User: The target is a DUF814 domain-containing protein from a Lentisphaerota bacterium.

Target sequence: MKPNPITVTFWKYDLGDGWEAWAGKTEVDNDLVSFRLAHPEDFWFHINGLPGSHVILKFTGDTEDKPEPTRQLKDAAAIAAYHSKARNAGNVAVTCTKAKFVSKPKGAKPGSVQVRQTNNLKAKPAIPKPPTDAKIILEYD

Starting nanobody, numbered sequentially: EVQLVESGGGLVQAGESLRLSCAASGSLSSDARMGWYRQPPGKQREGVAAINGDGIRMYAESVKGRFAISKANAKNTVYLQMNSLRPEDTAVYYCKVRTGSDPYWGQGTQVTVSS

Computed backbone of the complex, before any changes:
């Protein structure tokens, strides 16, 4: 018997130069963004030490013109801080890694993960422009 | 390096069907994601459907139930069956393959749906 389709909902930010940030809306959406929608080489962000969205930074542009995502990394960190309990804070620490280094311990609650190979970025909570609401439907074999 | 060859676009009437195919050459990792984006006239490129290495299929809400993605592993080919086409499906459709850190794109194929 096939599982029912699952809808993943997230905020989508066009950060320019072919880069997009995707932020999960709920704890279940966060797991799905991190473990179903993310490609292993996508960047992954989460506010350090507080509840918040999982944010991935994804390149969707042409390979020939792939710029280094220096500004976009800072924007994604600010988005992660914005979609967190630290929304109204000054500069906060945001964890950054690759999606492949994010794992789900057996039995962990929705939204809870382990991370490796991390780097901390300082960011003030902010969004660079209004996001769009996005939905992706997952269908299992 | 991966090269992509798309086919199957064309001009059809609303309600009709088209099937797109995209053959990938070169080495693909076992976790490669293959799929389709489209660019409607005057709009930004948007995701349509994708299939992961583990077989999970992903669809934009606007095409779920009308479009079906599938792949032939032995041929490194992904297909997009587009049923019940609407004028708003008019776009250049791009095959996309992600294997490793960078995406690879096809040249695009025009799909035009007349009312």
């Amino acid at each position: 018997m096939k599982p029912n389709p699952i809808t993943v909902t997230f905020w989508k930010y066009d950060l320019g130069d072919g880069w997009e940030a995707w932020a999960g809306k709920t704890e279940v959406d966060n797991d799905l963004v991190s473990f179903r929608l993310a490609h292993p080489e996508d960047f992954w962000f989460h506010i350090n030490g507080l509840p918040g969205s999982h944010v991935i930074l994804k390149f969707t542009g042409d390979t020939e013109d792939k710029p280094e995502p220096t500004r976009q990394l800072k924007d994604a960190a600010a988005i992660a801080a914005y979609h967190s309990k630290a929304r109204n804070a000054g500069n906060v620490a945001v964890t950054c890694t690759k999606a492949k280094f994010v794992s789900k311990p057996k039995g962990a609650k929705p939204g809870s993960v382990q991370v490796r190979q991390t780097n901390n970025l300082k960011a003030k909570p902010a969004i660079p422009k209004p996001p769009t609401d996005a939905k992706i439907i997952l269908e299992y074999d | 390096e991966v090269q992509l060859v798309e086919s199957g676009g064309g001009l059809v009437q609303a309600g009709e069907s088209l099937r797109l195919s995209c053959a990938a050459s070169g080495s693909l990792s076992s976790d490669a994601r293959m799929g389709w984006y489209r660019q409607p006239p005057g709009k930004q490129r948007e995701g349509v459907a994708a299939i992961n290495g583990d077989g999970i299929r992903m669809y934009a809400e606007s095409v779920k139930g009308r479009f079906a993605i599938s792949k032939a592993n032995a041929k490194n080919t992904v297909y997009l069956q587009m049923n019940s086409l609407r004028p708003e499906d008019t776009a250049v459709y791009y095959c996309k393959v992600r294997t490793g850190s960078d995406p690879y794109w096809g040249q695009g194929t025009q799909v035009t749906v007349s009312s």

Expert: All structures and effects described here come from prediction and may not reflect real binding.

User: Categorise the predicted effect of the nanobody mutations R33Y+R57W+K96R: affinity-enhancing, affinity-reducing, or affinity-neutral.

Expert: Strongly affinity-reducing, in prediction. In the starting design, R33 in CDR1 hydrogen-bonds to the backbone of target R36 and L37, while R57 in CDR2 forms salt bridges with target E139 and D141. Aromatic rings cannot reproduce those charge pairs, but the mutant has no reliable pose to reveal the cause.

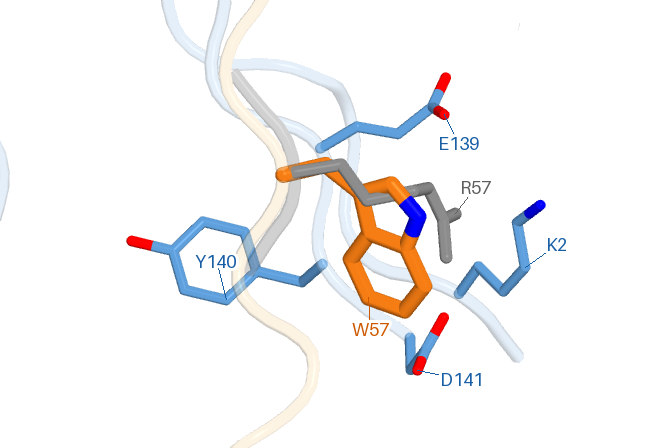
R57W, overlaid on the earlier pose near target E139 and D141, with the old side chain gray, the new one orange and target residues blue. Here and below, any dashes link polar atoms that lie close in one sampled model; the description keeps to bonds found in a majority of the models.

User: Is R33I+G100P+D102L predicted to gain affinity?

Expert: No, predicted affinity falls sharply, and the mutant cannot be placed confidently. D102 in CDR3 loses the charge that paired with target K66, and proline may constrain that loop. Isoleucine also lacks R33's hydrogen-bonding group.

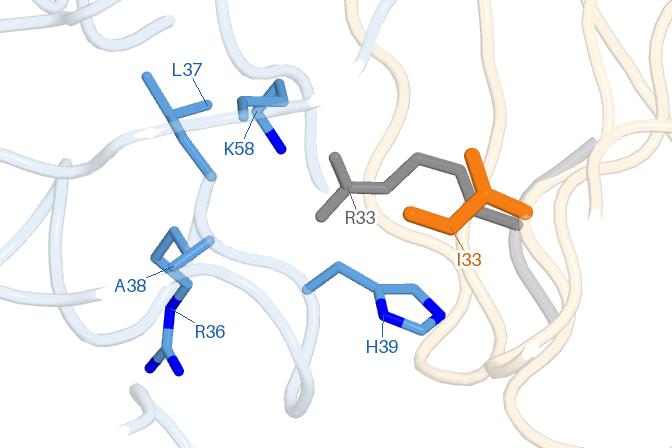
R33I beside target R36, L37 and H39.

User: Indicate whether D31N+Y59N raises, lowers, or preserves predicted binding.

Expert: It lowers predicted binding, leaving the pose uncertain. Binder D31 has no stable contact, whereas Y59 in CDR2 pairs backbones with target I137 and rests against E139. Losing that ring may matter.

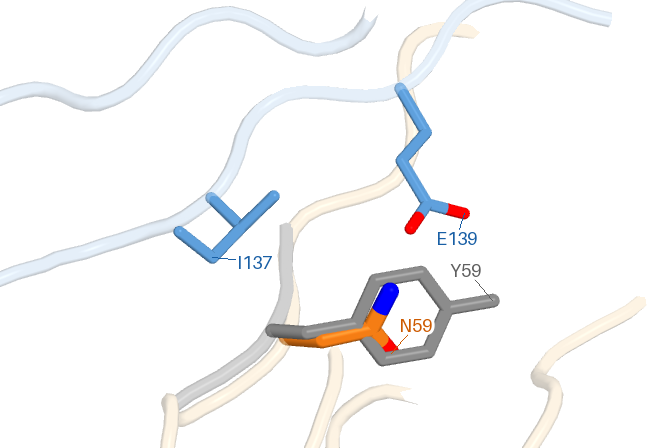
Y59N beside target I137 and E139.

User: How would you categorise I56L+Y59E?

Expert: Strongly affinity-reducing in the model, with no dependable pose. Leucine reshapes I56, a CDR2 side chain lying against target R36, L138 and Y140. Glutamate at binder 59 would put a negative charge near target E139, possibly repelling it.

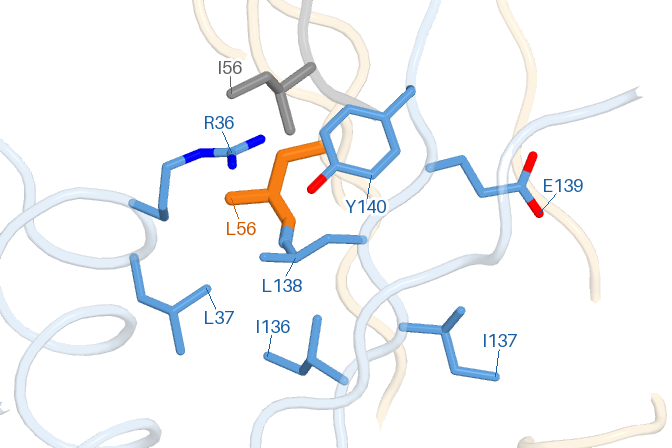
I56L near target R36, L138 and Y140.

User: Does R57K+G100K gain affinity?

Expert: No, predicted affinity drops. Lysine keeps the charge at binder 57, while G100, which only grazes target H39, acquires a long charged side chain. Without a trustworthy pose, neither mutation can be singled out.

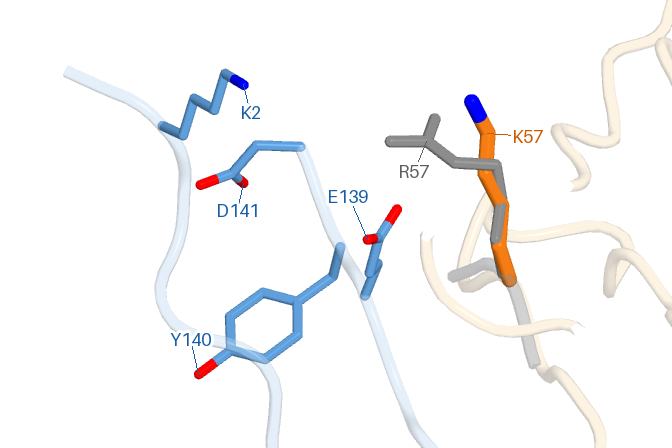
R57K near target E139 and D141.

User: Does R57S+R98H+S101G raise, lower, or preserve binding?

Expert: It lowers predicted binding greatly, and no clear pose emerges. Serine is too short for R57's salt bridges. In CDR3, histidine replaces an arginine that contacts target H39 and D42, and glycine may loosen the loop.

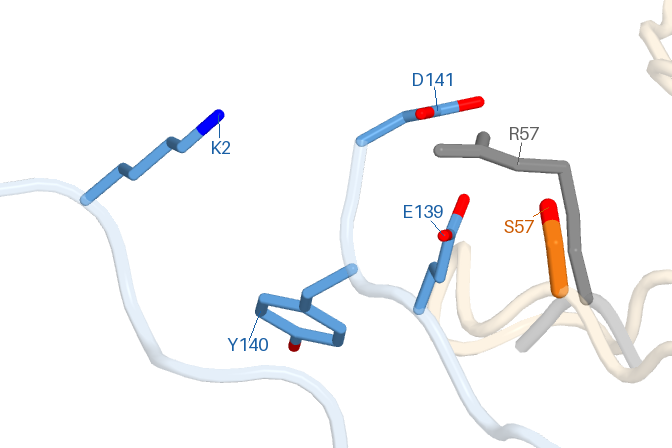
R57S near target E139 and D141.

User: Categorise N52T+R98G.

Expert: Affinity-enhancing, by prediction, so this becomes the current lead. Binder 52 loses a faint contact with target R36. G98 gives up the hydrogen bond to target H39 and the salt bridge to D42, while binder R33 settles against H39 and leaves the like-charged target K58. Arginine at 98 may cost more than its bonds repay.

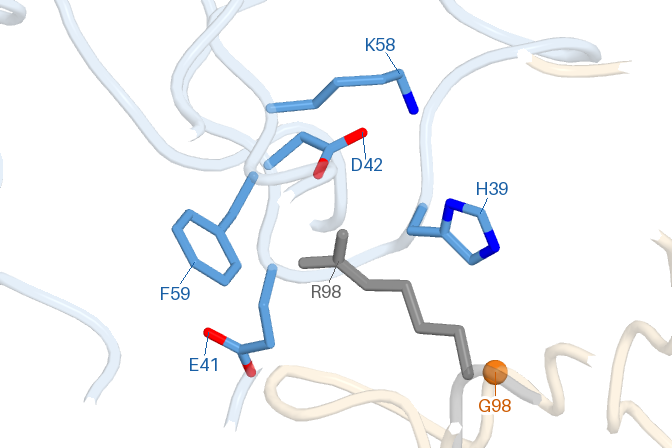
R98G near target H39 and D42.

User: Is I56R+R57Y a gain over the current lead?

Expert: No, a large loss is predicted, with no reliable pose. Binder 56 would bring a positive charge next to target R36, and tyrosine at 57 cannot keep the salt bridge to target D141.

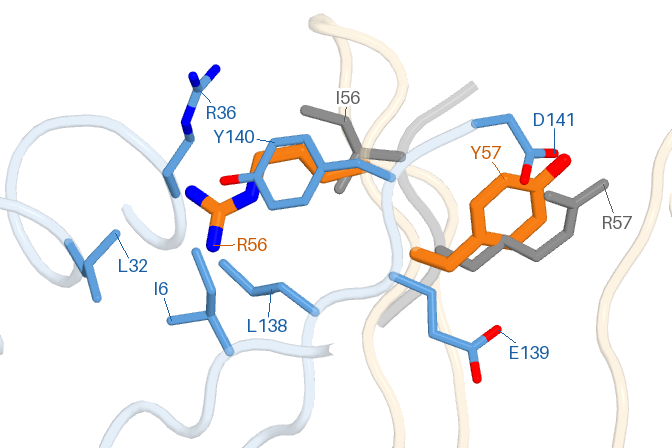
I56R+R57Y, overlaid on the earlier pose near target R36, Y140 and D141.

User: Indicate what G55K+R57Q+S101D does to binding.

Expert: It lowers predicted binding steeply, and the placement is uncertain. Binder G55 only brushes target E139, and S101 skims E41 and K66. Both become charged, while glutamine removes the charge facing target D141. Their separate effects are unresolved.

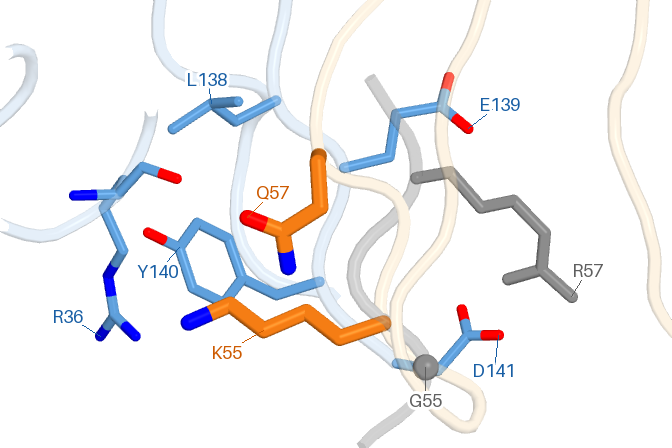
G55K+R57Q, overlaid on the earlier pose near target E139 and D141.

User: Which category fits G98H+P103I?

Expert: Affinity-enhancing in the model, making this the current lead, with T52 retained. Where glycine hardly reached target H39, H98 packs against it and forms a hydrogen bond. In CDR3, P103 lay against target T63, whereas I103 meets K66. Binder R45 and M58 also gain packing with target D62 and L37, respectively. A closer fit may explain the gain.

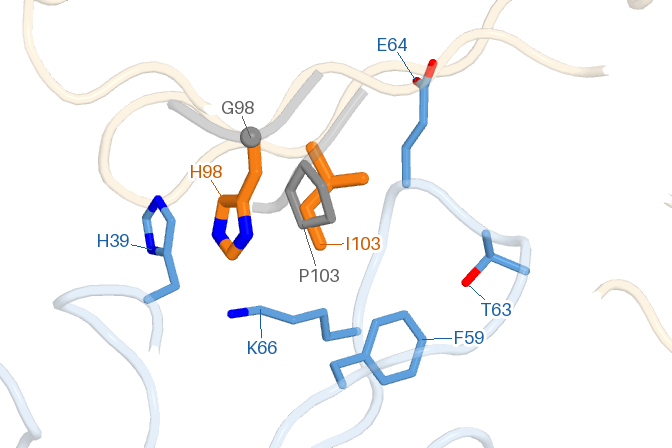
G98H+P103I near target H39, T63 and K66.

User: Is R33W+R57K+M58L a gain-of-affinity combination?

Expert: Yes, predicted affinity improves, and all three mutations carry into the current lead. W33 trades backbone hydrogen bonds for packing against target L37, A38 and H39, and removes a positive charge near target K58. K57 loses the salt bridges but keeps its backbone bond to target E139. L58 in CDR2 still covers target I136 and L138, though no longer L37.

Binder K64 also loses its salt bridge to E139, so these charge pairs appear dispensable. R57K earlier appeared in a weaker mutant, which shows how much the accompanying mutations matter.

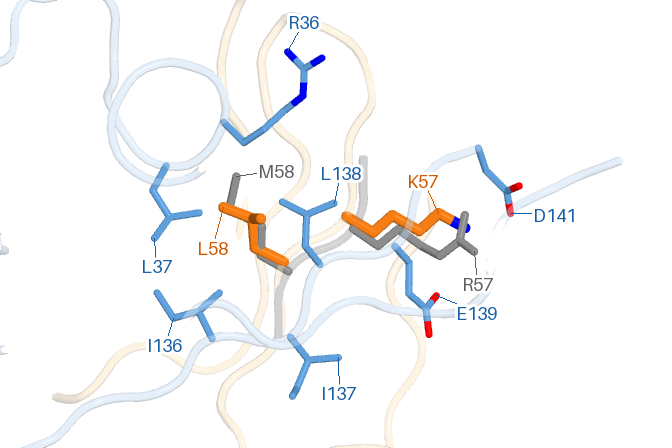
R57K+M58L near target I136, L138 and E139.

User: Does L58S+S101K+Y104I raise, lower, or preserve binding?

Expert: It lowers predicted binding markedly, with no convincing pose. Binder S101 and Y104 make only glancing contacts, but L58 covers target I136 and L138. Small, polar serine probably suits that hydrophobic patch poorly.

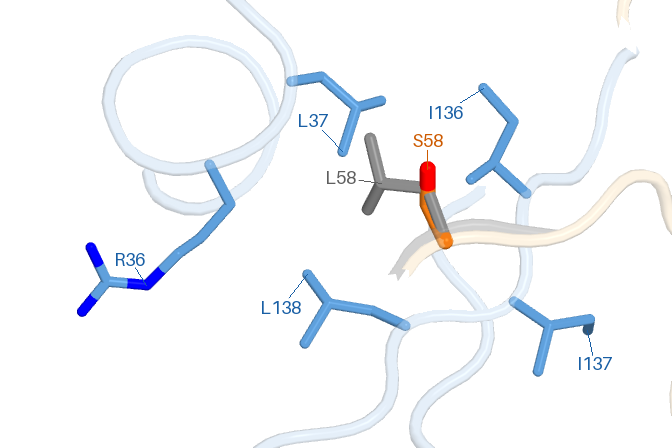
L58S, overlaid on the earlier pose near target I136 and L138.

User: Categorise L58P+Y59F.

Expert: Strongly affinity-reducing, as modelled. F59 keeps tyrosine's contacts with target I137 and E139, while P58 retains target L138 but loses I136. Proline is the likelier cause, since it covers less and may distort the neighbouring backbone pairing. Binder I103 also leaves target K66.

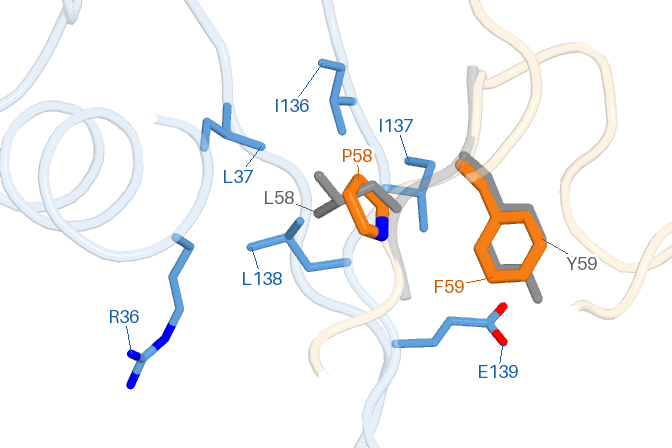
L58P+Y59F along target I136 to E139.

User: Does H98R+T99S gain affinity?

Expert: No, predicted affinity falls sharply. Binder 99 has no lasting contact either way. R98 keeps the packing on target H39, adding a hydrogen bond there and a salt bridge to D42. However, it sits near the positive target K66, which binder I103 no longer touches. Repulsion may outweigh the new bonds, consistent with the earlier gain from N52T+R98G.

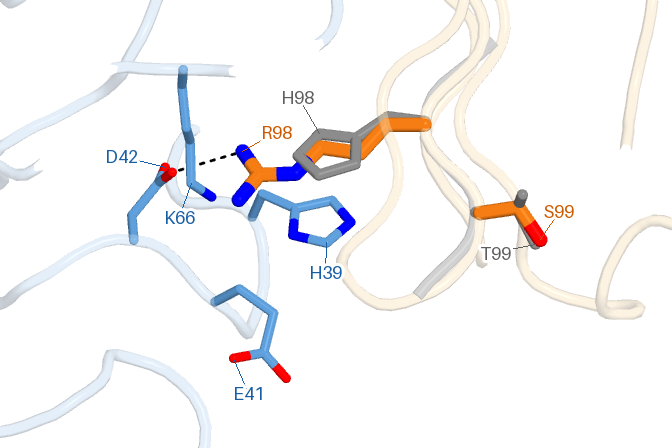
H98R+T99S near target H39, D42 and K66.

User: Indicate how I56V+H98Y affects binding.

Expert: It lowers predicted binding greatly. V56 still touches target L138 and Y140. Y98 keeps target H39 and adds a hydrogen bond to K66, and binder D54 gains a salt bridge to target R36. These contacts do not explain the loss.

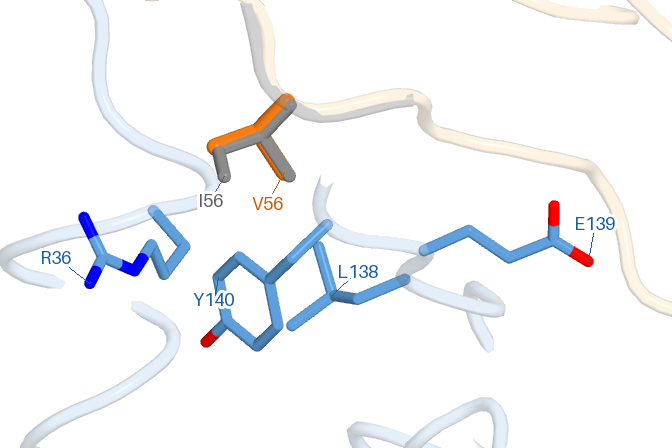
I56V beside target L138 and Y140.

User: Where does L58M+H98Y+D102R fall?

Expert: It is predicted to be affinity-reducing. M58 regains target L37, Y98 again bonds to target K66, and R102 forms salt bridges with target E64 and D65, where D102 had no firm contact. Meanwhile, binder I56 loses target L138, I103 loses K66, and W105 loses its backbone bond to E64. The new charge pairs may not compensate.

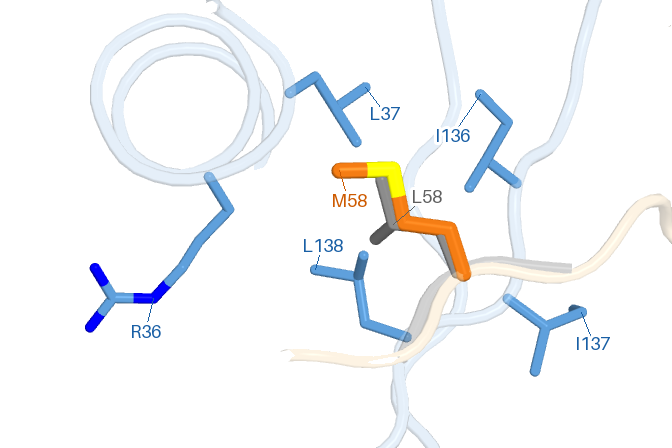
L58M near target L37, I136 and L138.

User: Is G55K+I56N+I103N a gain?

Expert: No, predicted affinity declines. K55 finds no stable partner. N56 hydrogen-bonds to target R36 and keeps L138 but loses Y140. N103 exchanges packing against target F59 and K66 for hydrogen bonds with F59's backbone and T63. Nonpolar contact seems worth more at these sites.

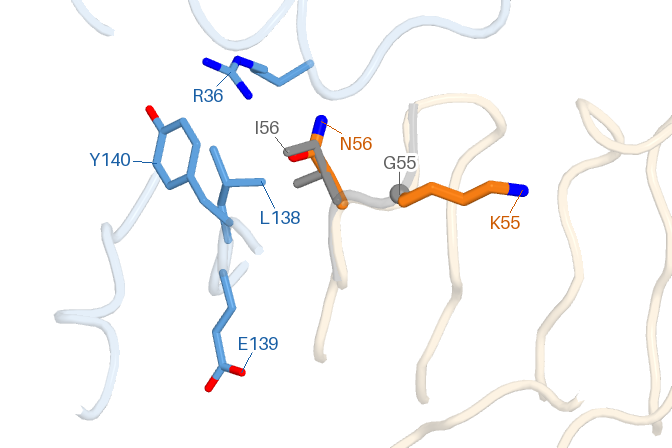
G55K+I56N near target R36, L138 and Y140.

User: Does I56Y+S101T raise, lower, or preserve binding?

Expert: It lowers predicted binding. Y56 keeps target L138 and Y140 and adds R36, while T101 presses against target E41, which serine only skimmed. Binder I103 loses target K66, perhaps because the added bulk shifts the fit.

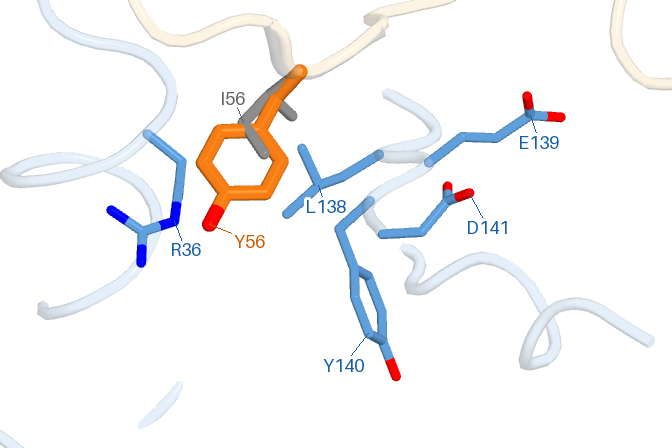
I56Y near target R36, L138 and Y140.

User: Which design is best overall, and what does this target want?

Expert: The current lead, carrying R33W+N52T+R57K+M58L+R98H+P103I, is predicted to bind far better than the start and has a confidently modelled interface.

Final sequence: EVQLVESGGGLVQAGESLRLSCAASGSLSSDAWMGWYRQPPGKQREGVAAITGDGIKLYAESVKGRFAISKANAKNTVYLQMNSLRPEDTAVYYCKVHTGSDIYWGQGTQVTVSS

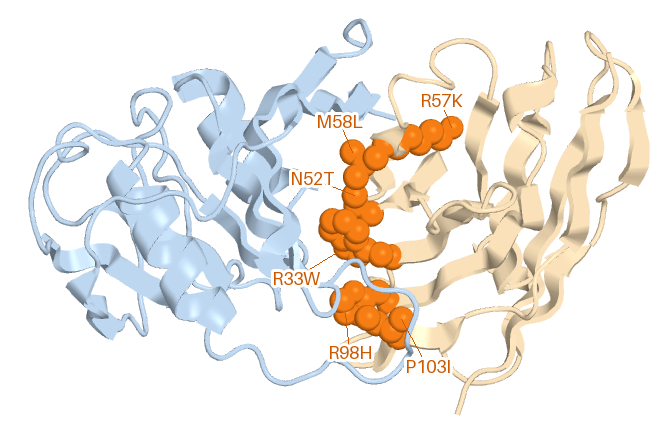
The final complex, with the target pale blue, the binder pale orange and side chains that differ from the start as orange spheres.

The predictions favor backbone pairing of binder K57 and Y59 with target E139 and I137. Around it, they favor aliphatic I56 against target L138 and Y140, L58 over I136 and L138, and an aromatic ring at 59. Around target H39, they favor the binder's broad W33 and compact H98, with nonpolar I103 against target F59 and K66. The framework contributes too: R45 and W105 meet target D62, E61 pairs with target K135, and K64 rests on target I137.

The predictions argue against serine or proline at binder 58, arginine or tyrosine at 98, and trading the isoleucines at 56 and 103 for polar residues. Because every mutant combines mutations, these preferences are inferences. Overall, close packing and backbone pairing appear to count for more than extra salt bridges.